Target: glutaredoxin from Spirochaetota, possibly one domain of the protein: MWGKKTKQPQGSPLESIPFTTVEGHQATQPLTVFALSTCGFCRRAITFLNDSGVAYRYVYMDKLDKPSQDAVRAYVKQTFHTMLSYPFLCIGEDDYLTGFIRASWEKELGNG
Starting binder, a nanobody numbered sequentially along its chain: QVQLVESGGGLVQAGGSLRLSCAASGRAFSHYTMAWFRQAPGKEREFVAAVNSDGNTNYADSVKGRFTISRDNAKNTVFLQMNSLKPEDTAVYYCAAGFWDGIIDLAEMYNYWGQGTQVTVSS

A model of the two together, with the target as the first chain:
């Protein structure tokens, strides 16, 4: 055990992040939510996704250790060219929504 | 979504005053928490002041008693009145908006940001 290299990540920058996976129908692109457990609008966004029946994954940033938080912030900056803000919905690696505005999130999921 | 445009920055002597404005476009301005942050060269962006949807305000210790944040929901505008300005107040000032109902001095709670307005305070 001691001195052996651990298996390298599969190249995913978020591989070590302990997401909660919510089962549902597959959206056009994978959905990932970054949230805070103390944020009322984050809870509203998660409730909205649960009610929609879509598959997605989420994590509460305030439940992560600092290296994991730093990894998420770097990922968001590098992938979406913006600062992380809550709630943050990744739509694949091509697009995002931030802040919960029900009409905007409905448009993204319902008709594109 | 929401677009924010700051104005009112400029050059002012120490001890002087400036009033910053932030015009917001988009839906439901009255429901946002609105804030001002600032960033001096080589420093991280720091919280200045916020006003939530209920009208409650919060200020950074460094500006308390000198700066006043206010909002006009009819005009979709937030203001920062800056009095007794010091050279240390020199920075780019950013308007921000978010739907946060808890910790209001964390930049990651704000989803929309303006491009900023320069405030320079000469000694």
């Amino acid at each position: 055990m001691w001195g052996k290299k651990t298996k390298q990540p599969q190249g995913s920058p978020l591989e070590s992040i302990p997401f909660t996976t919510v089962e549902g129908h597959q959206a056009t692109q994978p959905l990932t939510v970054f949230a805070l457990s103390t944020c009322g609008f984050c809870r509203r966004a998660i409730t909205f996704l649960n009610d929609s029946g879509v598959a997605y994954r989420y994590v509460y940033m305030d439940k992560l250790d600092k290296p994991s938080q730093d990894a998420v912030r770097a990922y968001v900056k590098q992938t979406f060219h913006t600062m992380l803000s809550y709630p943050f919905l990744c739509i694949g690696e091509d697009d995002y929504l931030t802040g919960f505005i029900r009409a905007s999130w409905e448009k993204e999921l319902g008709n594109g | 979504q929401v677009q924010l445009v700051e104005s009112g920055g400029g050059l002012v002597q120490a001890g002087g005053s400036l009033r910053l404005s932030c015009a917001a476009s988009g839906r439901a301005f009255s429901h946002y928490t609105m804030a001002w942050f600032r960033q001096a060269p080589g420093k991280e962006r720091e919280f200045v002041a916020a006003v939530n949807s209920d009208g409650n305000t919060n200020y950074a210790d460094s500006v308390k008693g000198r700066f006043t944040i206010s909002r006009d929901n009819a005009k979709n505008t937030v203001f920062l009145q800056m009095n007794s300005l010091k050279p240390e107040d020199t920075a780019v000032y950013y308007c921000a908006a978010g739907f946060w109902d808890g910790i209001i001095d964390l930049a990651e709670m704000y989803n929309y940001w303006g491009q900023g307005t320069q405030v320079t305070v000469s000694s």
Every structure and every binding effect described here is a computed prediction, and none has been measured.

Problem: The first mutant carries three edits to the starting nanobody: R27Y in CDR1, and A107L and Y112W in CDR3. In the parent sequence, the binder's Arg27 and Ala107 have no steady contact with the target, while its Tyr112 only grazes the target's Thr98 and Ile101. What happens when all three positions receive larger apolar or aromatic side chains?

Solution: Predicted affinity rises by a large margin, so Tyr27, Leu107 and Trp112 are carried forward into a new parent sequence. Tyr27 now rests on the target's Ile101 and Ala103, Trp112 covers Thr98, Gly99 and Ile101, and Leu107 makes a slight contact with Met83. Elsewhere, the binder's Gln1 gains Leu97 and its Phe99 gains Phe100. A likely reason is that more apolar surface is buried, though the three edits cannot be ranked against each other.

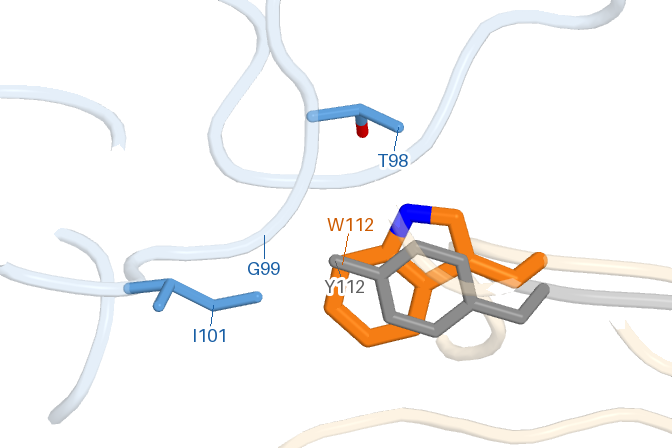
Close-up of the edit Y112W, with the old side chain in gray, the new one in orange and the target's Thr98, Gly99 and Ile101 in blue. These views use one predicted model apiece and draw its polar contacts as dashes; the text counts only contacts that most of the models share.

Problem: Two neighbours in CDR3 change together, F99Y and W100Y. The binder's Phe99 lies against the target's Phe41, Phe100 and Ile101, and its Trp100 has only a light touch on Phe41. Can tyrosine stand in for both aromatics?

Solution: By the computed score this mutant is inferior, and the parent sequence stays. Tyr99 keeps Phe41 and adds Cys39 and Gly40, but gives up Phe100 and Ile101. Tyr100 has no steady contact, although the binder's Leu107 now packs against Met83. Tyrosine's polar hydroxyl may suit this greasy patch less well than phenylalanine does, but the pair was not separated.

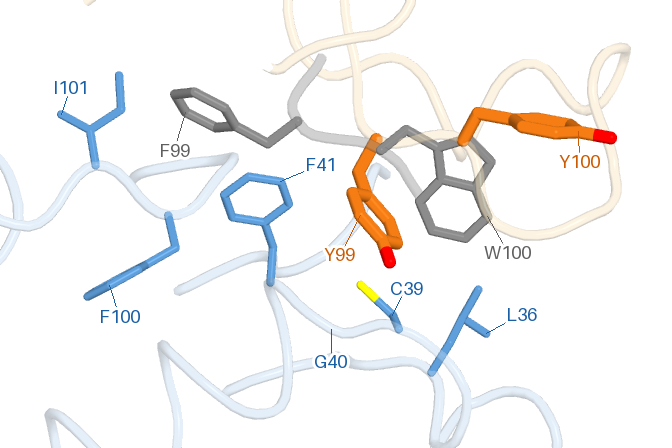
Close-up of the edits F99Y and W100Y beside the target's Leu36, Cys39, Gly40, Phe41, Phe100 and Ile101.

Problem: A single edit in CDR1, Y27F, removes one hydroxyl group. The binder's Tyr27 sits on the target's Ile101 and Ala103. How much can so small a change matter?

Solution: It is predicted to impair binding severely, and Tyr27 is kept. The model does not settle on a reliable placement for this mutant, so no new contacts can be read. The old contacts, both with apolar residues, do not explain why the hydroxyl should count for so much.

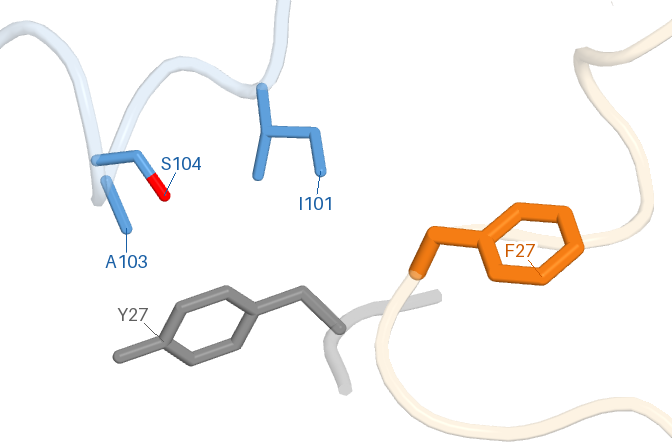
Close-up of the edit Y27F beside the target's Ile101, Ala103 and Ser104.

Problem: Four edits arrive at once: Y32V in CDR1, and F99L, W100D and D105I in CDR3. The binder's Phe99 covers the target's Phe41, Phe100 and Ile101. Its Tyr32 lightly touches Ile101, its Trp100 does the same to Phe41, and its Asp105 meets nothing steadily. Does the interface survive the loss of three aromatic rings?

Solution: Predicted binding is stronger, a plain gain, and all four edits join the parent sequence. Leu99 rests on Phe41, Gly99 and Phe100, and Asp100 still brushes Phe41. Val32 and Ile105 have no steady contact. Gln1 loses Leu97 and Tyr27 loses Ala103, so the contacts do not account for the gain, and no single edit can claim it.

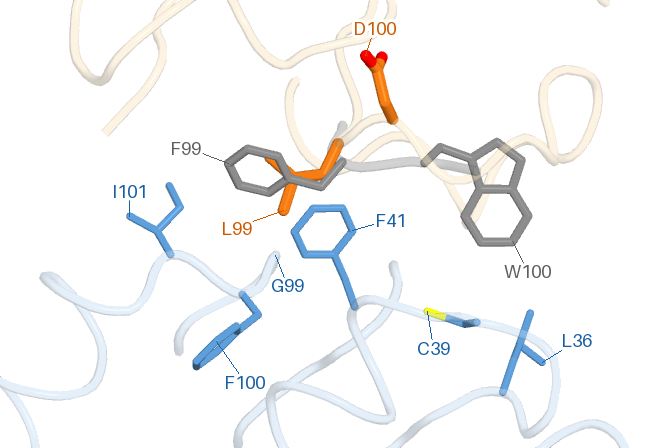
Close-up of the edits F99L and W100D beside the target's Leu36, Cys39, Phe41, Gly99, Phe100 and Ile101.

Problem: The next mutant combines Y27R, L99F, L107A and W112Y. In the parent sequence, the binder's Tyr27 and Trp112 both pack against the target's Ile101, Leu99 covers Phe41, Gly99 and Phe100, and Leu107 lightly touches Met83. Which matters more here, the identity of these side chains or merely their presence?

Solution: Predicted affinity falls, and none of the four is kept. Phe99 still has good company in Phe41, Gly99 and Ile101, but Arg27 and Ala107 make no steady contact and Tyr112 only skims Ile101. The binder's Trp113 also loses Met83. The thinner apolar contact around Ile101 and Met83 is a plausible cause, shared among the edits.

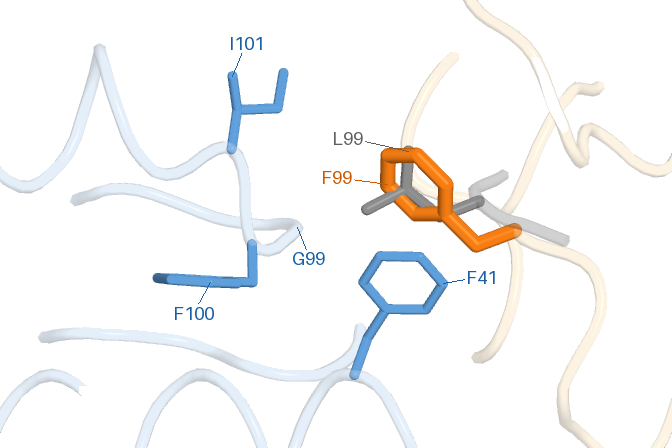
Close-up of the edit L99F beside the target's Phe41, Gly99, Phe100 and Ile101.

Problem: Two adjacent CDR1 edits, H31P and V32L, fall where neither the binder's His31 nor its Val32 steadily touches the target. Can residues away from the contact surface alter the outcome?

Solution: They can, in this prediction: the mutant is superior by the score, a plain gain, and Pro31 and Leu32 enter the parent sequence. Neither new residue reaches the target, so the contacts offer no explanation. An indirect effect through the shape of the loop is possible but not shown.

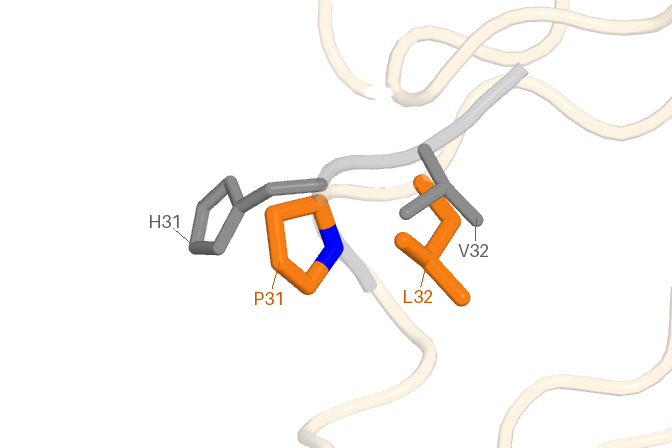
Close-up of the edits H31P and V32L, with no target residue close enough to be drawn.

Problem: Four CDR3 edits come together: L99F, L106P, L107I and N111D. The binder's Leu99 packs against the target's Phe41, Gly99 and Phe100, while Leu106 and Leu107 lightly touch Leu36 and Met83. Asn111 does more: its side chain hydrogen-bonds to Ser85, Thr98 and the backbone of Tyr86, and it also packs on Thr98 and Gly99. Will close relatives of these residues, plus a proline, hold the loop in place?

Solution: A large predicted loss follows, and the parent sequence is unchanged. No dependable pose emerges, so the fate of each contact is unknown. Proline's rigidity and the new negative charge at position 111 are both possible culprits, and nothing here separates them.

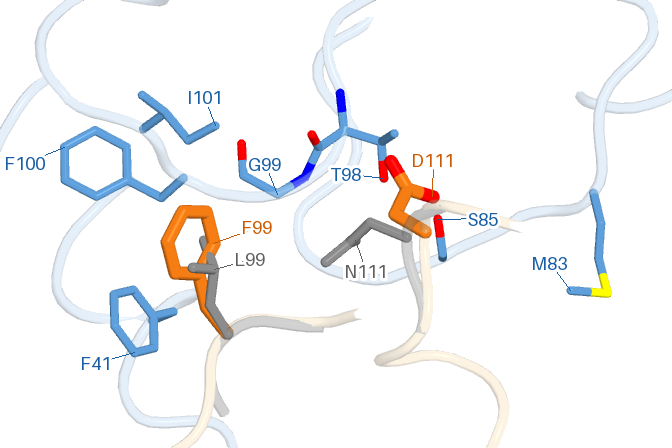
Close-up of the edits N111D and L99F, laid onto the earlier design's pose, beside the target's Phe41, Met83, Ser85, Thr98, Gly99, Phe100 and Ile101.

Problem: D100L and E108F replace two acidic residues in CDR3. The side chain of the binder's Asp100 hydrogen-bonds to the backbone of the target's Gly40. Glu108 forms a salt bridge with Arg73, packs on Leu84 and Tyr86, and hydrogen-bonds to Tyr86, including once backbone to backbone. Could greasy side chains repay what these give up?

Solution: Not according to the model, where predicted binding is much weaker; both acids stay. Leu100 merely brushes Phe41, and Phe108 packs on Leu36 and Tyr86 without the salt bridge or the hydrogen bonds. Trp112 gains Thr98, but Leu99 loses Phe100 and Asn111 loses its bond to Ser85. An uncharged phenylalanine cannot pair with Arg73, which probably contributes.

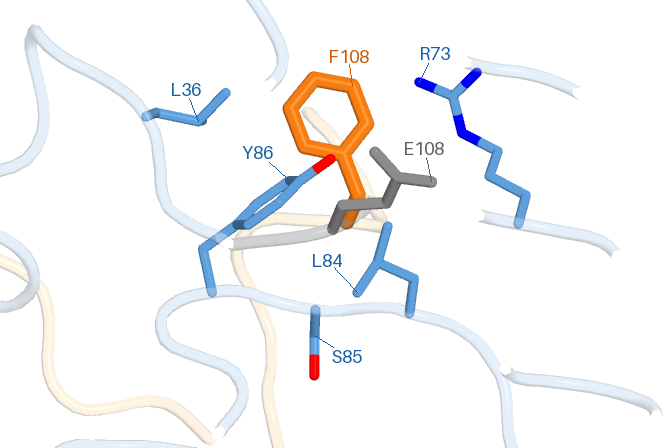
Close-up of the edit E108F beside the target's Leu36, Arg73, Leu84, Ser85 and Tyr86.

Problem: Here N111S stands alone. The binder's Asn111 hydrogen-bonds through its side chain to the target's Ser85, Thr98 and the backbone of Tyr86, and packs on Thr98 and Gly99. Is a smaller polar residue enough?

Solution: The edit is predicted to impair binding, and Asn111 remains. Ser111 still packs on Thr98 and makes a side-chain hydrogen bond to the backbone of Gly99, but the earlier hydrogen bonds are gone. Leu99 also loses Phe100. Serine's shorter side chain probably reaches fewer partners.

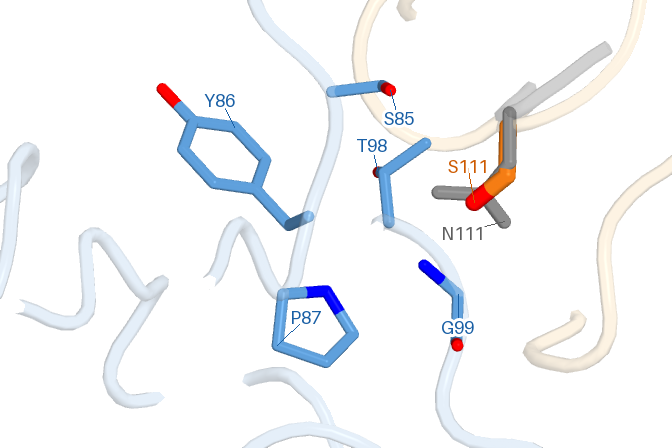
Close-up of the edit N111S beside the target's Ser85, Tyr86, Pro87, Thr98 and Gly99.

Problem: G102Y puts a large aromatic side chain into CDR3, at a place where the binder's Gly102 has no steady target contact. Does the added bulk find something to hold?

Solution: Predicted affinity is essentially unchanged, and the parent sequence keeps Gly102. Tyr102 finds no steady partner either, which fits the flat result.

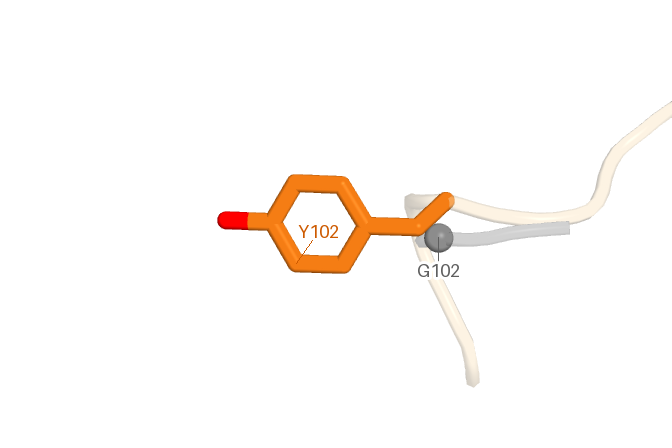
Close-up of the edit G102Y, with no target residue close enough to be drawn.

Problem: Y27E in CDR1 is paired with L99Y in CDR3. The binder's Tyr27 packs on the target's Ile101, and its Leu99 on Phe41, Gly99 and Phe100. What becomes of two apolar contacts when more polar side chains take them over?

Solution: The mutant is far inferior by the score, and neither edit is kept. Glu27 still lies against Ile101. Tyr99 holds Phe41 and gains a side-chain hydrogen bond to the backbone of Phe100, yet no longer packs on Gly99 or Phe100. A charged residue against apolar Ile101 is a likely burden, though the two edits were not tested apart.

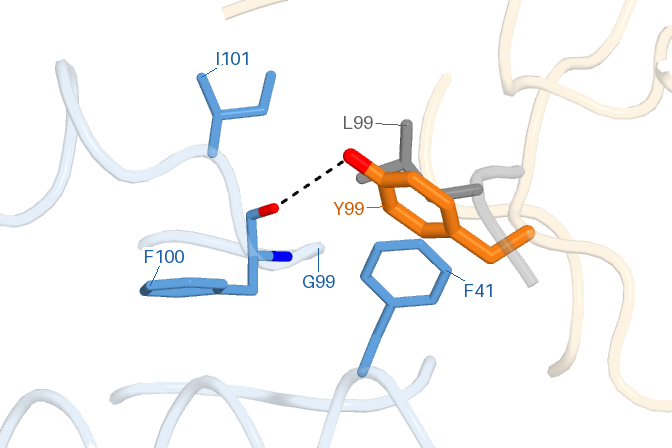
Close-up of the edit L99Y beside the target's Phe41, Gly99, Phe100 and Ile101.

Problem: Three CDR3 edits, L99F, D100W and W112Y, reshuffle the aromatics. The binder's Leu99 covers the target's Phe41, Gly99 and Phe100, Asp100 hydrogen-bonds to the backbone of Gly40, and Trp112 packs on Gly99 and Ile101. Does it matter where the rings sit?

Solution: Predicted binding is much weaker, so the parent sequence stands. Contacts are plentiful: Phe99 meets Phe41, Gly99 and Ile101, Trp100 meets Leu36, Thr38 and Cys39, and Tyr112 packs on Thr98 and hydrogen-bonds to its backbone. The contacts therefore do not explain the size of the loss.

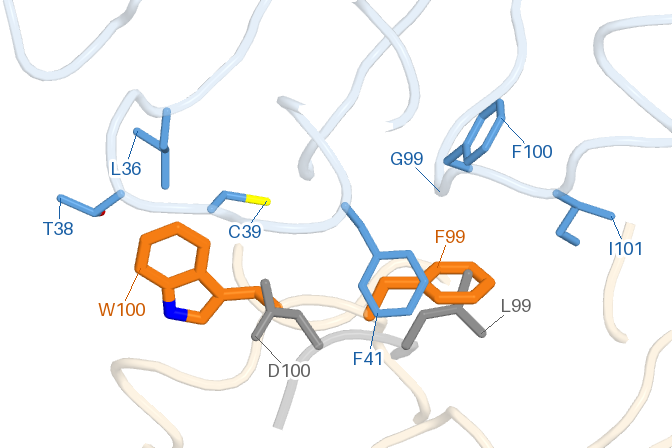
Close-up of the edits L99F and D100W beside the target's Leu36, Thr38, Cys39, Phe41, Gly99, Phe100 and Ile101.

Problem: The edits Y27V, D100A, E108M and M109Y are made together. The binder's Tyr27 packs on the target's Ile101, and Asp100 hydrogen-bonds to the backbone of Gly40. Glu108 has its salt bridge with Arg73 and its packing and hydrogen bonds around Leu84 and Tyr86, while Met109 sits on Cys39 and Tyr86. Can the loop tolerate so much change along this stretch?

Solution: A large predicted loss says no, and all four edits are dropped. Val27 keeps Ile101, Ala100 barely reaches Phe41, Met108 retains only its packing on Tyr86, and Tyr109 shifts to Leu36. Leu99 loses Phe100 as well. Methionine carries no charge to pair with Arg73, a probable part of the cost.

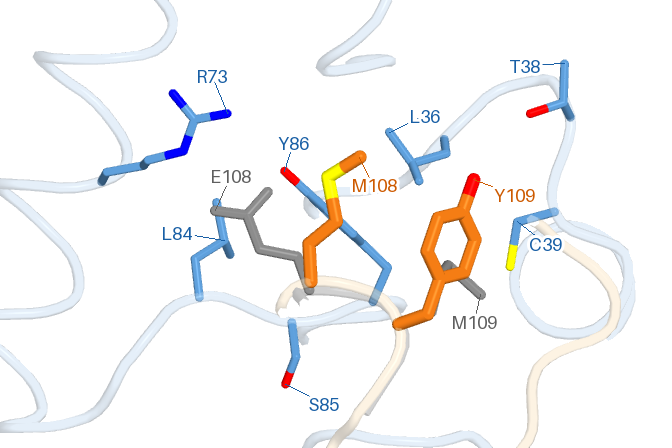
Close-up of the edits E108M and M109Y beside the target's Leu36, Thr38, Cys39, Arg73, Leu84, Ser85 and Tyr86.

Problem: D100M is a lone edit in CDR3. It removes the binder's Asp100, whose side chain hydrogen-bonds to the backbone of the target's Gly40. Is that bond worth keeping?

Solution: The edit is predicted to improve binding, a plain gain, and Met100 enters the parent sequence. Met100 itself only grazes Phe41, and Leu99 loses Phe100. The neighbouring Asp101 of the binder, however, now forms a salt bridge with the target's Arg44. That new pairing of opposite charges may outweigh the lost hydrogen bond.

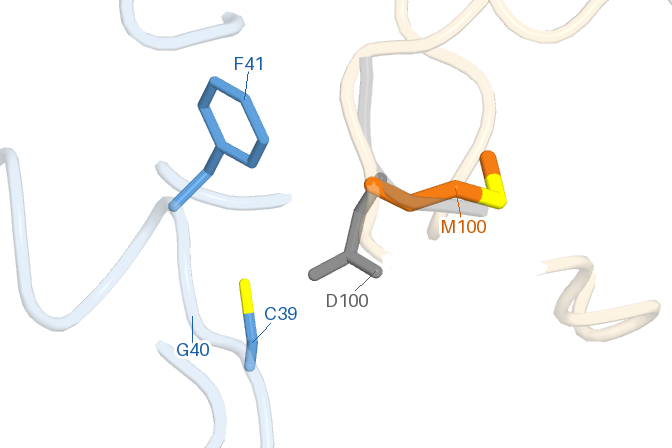
Close-up of the edit D100M beside the target's Cys39, Gly40 and Phe41.

Problem: L107W, again alone, enlarges a CDR3 side chain that already packs on the target. The binder's Leu107 rests against Met83. Is a bigger apolar residue a better one?

Solution: Predicted affinity falls sharply, and Leu107 stays. Trp107 still packs on Met83, and Asp101 gains a side-chain hydrogen bond to the backbone of Gly40. But Glu108 loses Leu84 and Met109 loses Tyr86. The bulk of tryptophan may disturb its neighbours.

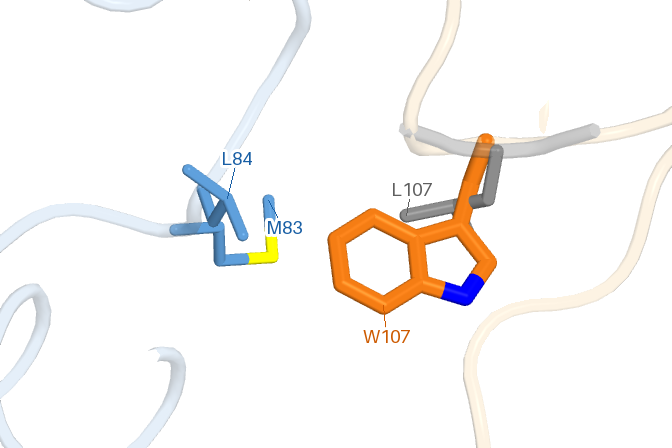
Close-up of the edit L107W beside the target's Met83 and Leu84.

Problem: Y27W in CDR1 joins L99R and L107P in CDR3. In the parent sequence, the binder's Tyr27 packs on the target's Ile101, Leu99 on Phe41 and Leu107 on Met83. Can these three anchor points be rebuilt with such different side chains?

Solution: This mutant shows a large predicted loss, and no edit is kept. Trp27 stays on Ile101 and Arg99 packs on Phe41 and Ile101, but Pro107 scarcely meets Met83 and Trp112 loses Gly99. Placing a positive charge among apolar residues is a likely cost, though its share is unknown.

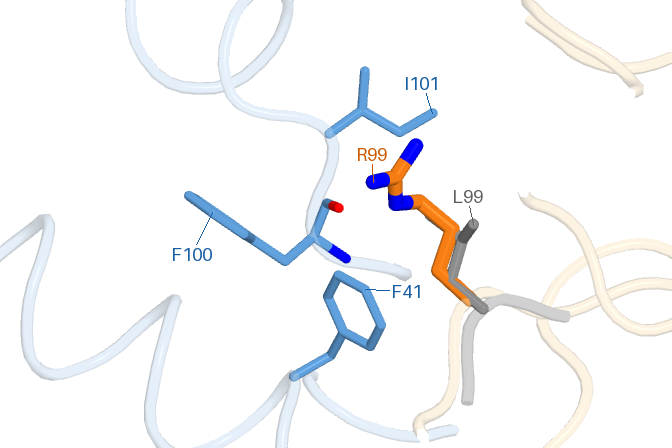
Close-up of the edit L99R beside the target's Phe41, Phe100 and Ile101.

The best design overall is the parent sequence that gained D100M, predicted to bind far more strongly than the starting nanobody: QVQLVESGGGLVQAGGSLRLSCAASGYAFSPLTMAWFRQAPGKEREFVAAVNSDGNTNYADSVKGRFTISRDNAKNTVFLQMNSLKPEDTAVYYCAAGLMDGIIILLEMYNWWGQGTQVTVSS

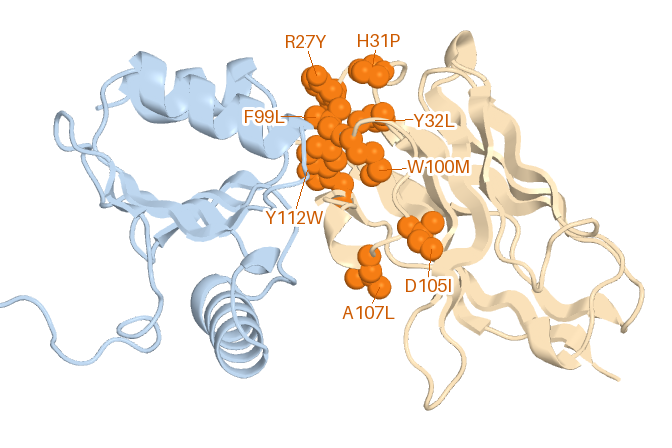
The whole final complex, with the target in pale blue, the binder in pale orange and the side chains that differ from the start as orange spheres.

What does this target want from a binder? The predictions favor a CDR3 that mixes apolar packing with a few well-placed polar contacts. Glu108 suits Arg73 and Tyr86; both uncharged replacements fell badly, though always alongside other edits. Asn111 serves Ser85, Tyr86 and Thr98, and serine alone is weaker there.

Around these, the predictions favor modest apolar side chains: Leu99 on Phe41, Leu107 on Met83, and Met109 on Cys39 and Tyr86. At position 107, tryptophan alone is clearly too much. At 99, phenylalanine served early designs, but every later replacement of leucine lost ground in company with other edits. Trp112 covers Gly99 and Ile101, and mutants returning it to tyrosine also fell, again in mixed company.

Tyr27 belongs on Ile101. Even phenylalanine is far worse there, for reasons the contacts leave open. At position 100, methionine beats aspartate, perhaps by letting Asp101 meet Arg44. Pro31 and Leu32 help as a pair without touching the target, while position 102 seems indifferent to glycine or tyrosine.

The predictions advise against giving up the charge at 108, shortening Asn111, or adding bulk at 107. They also urge caution about placing charge at 27 or 99, where the evidence comes only from combined edits. More contacts do not guarantee a better prediction.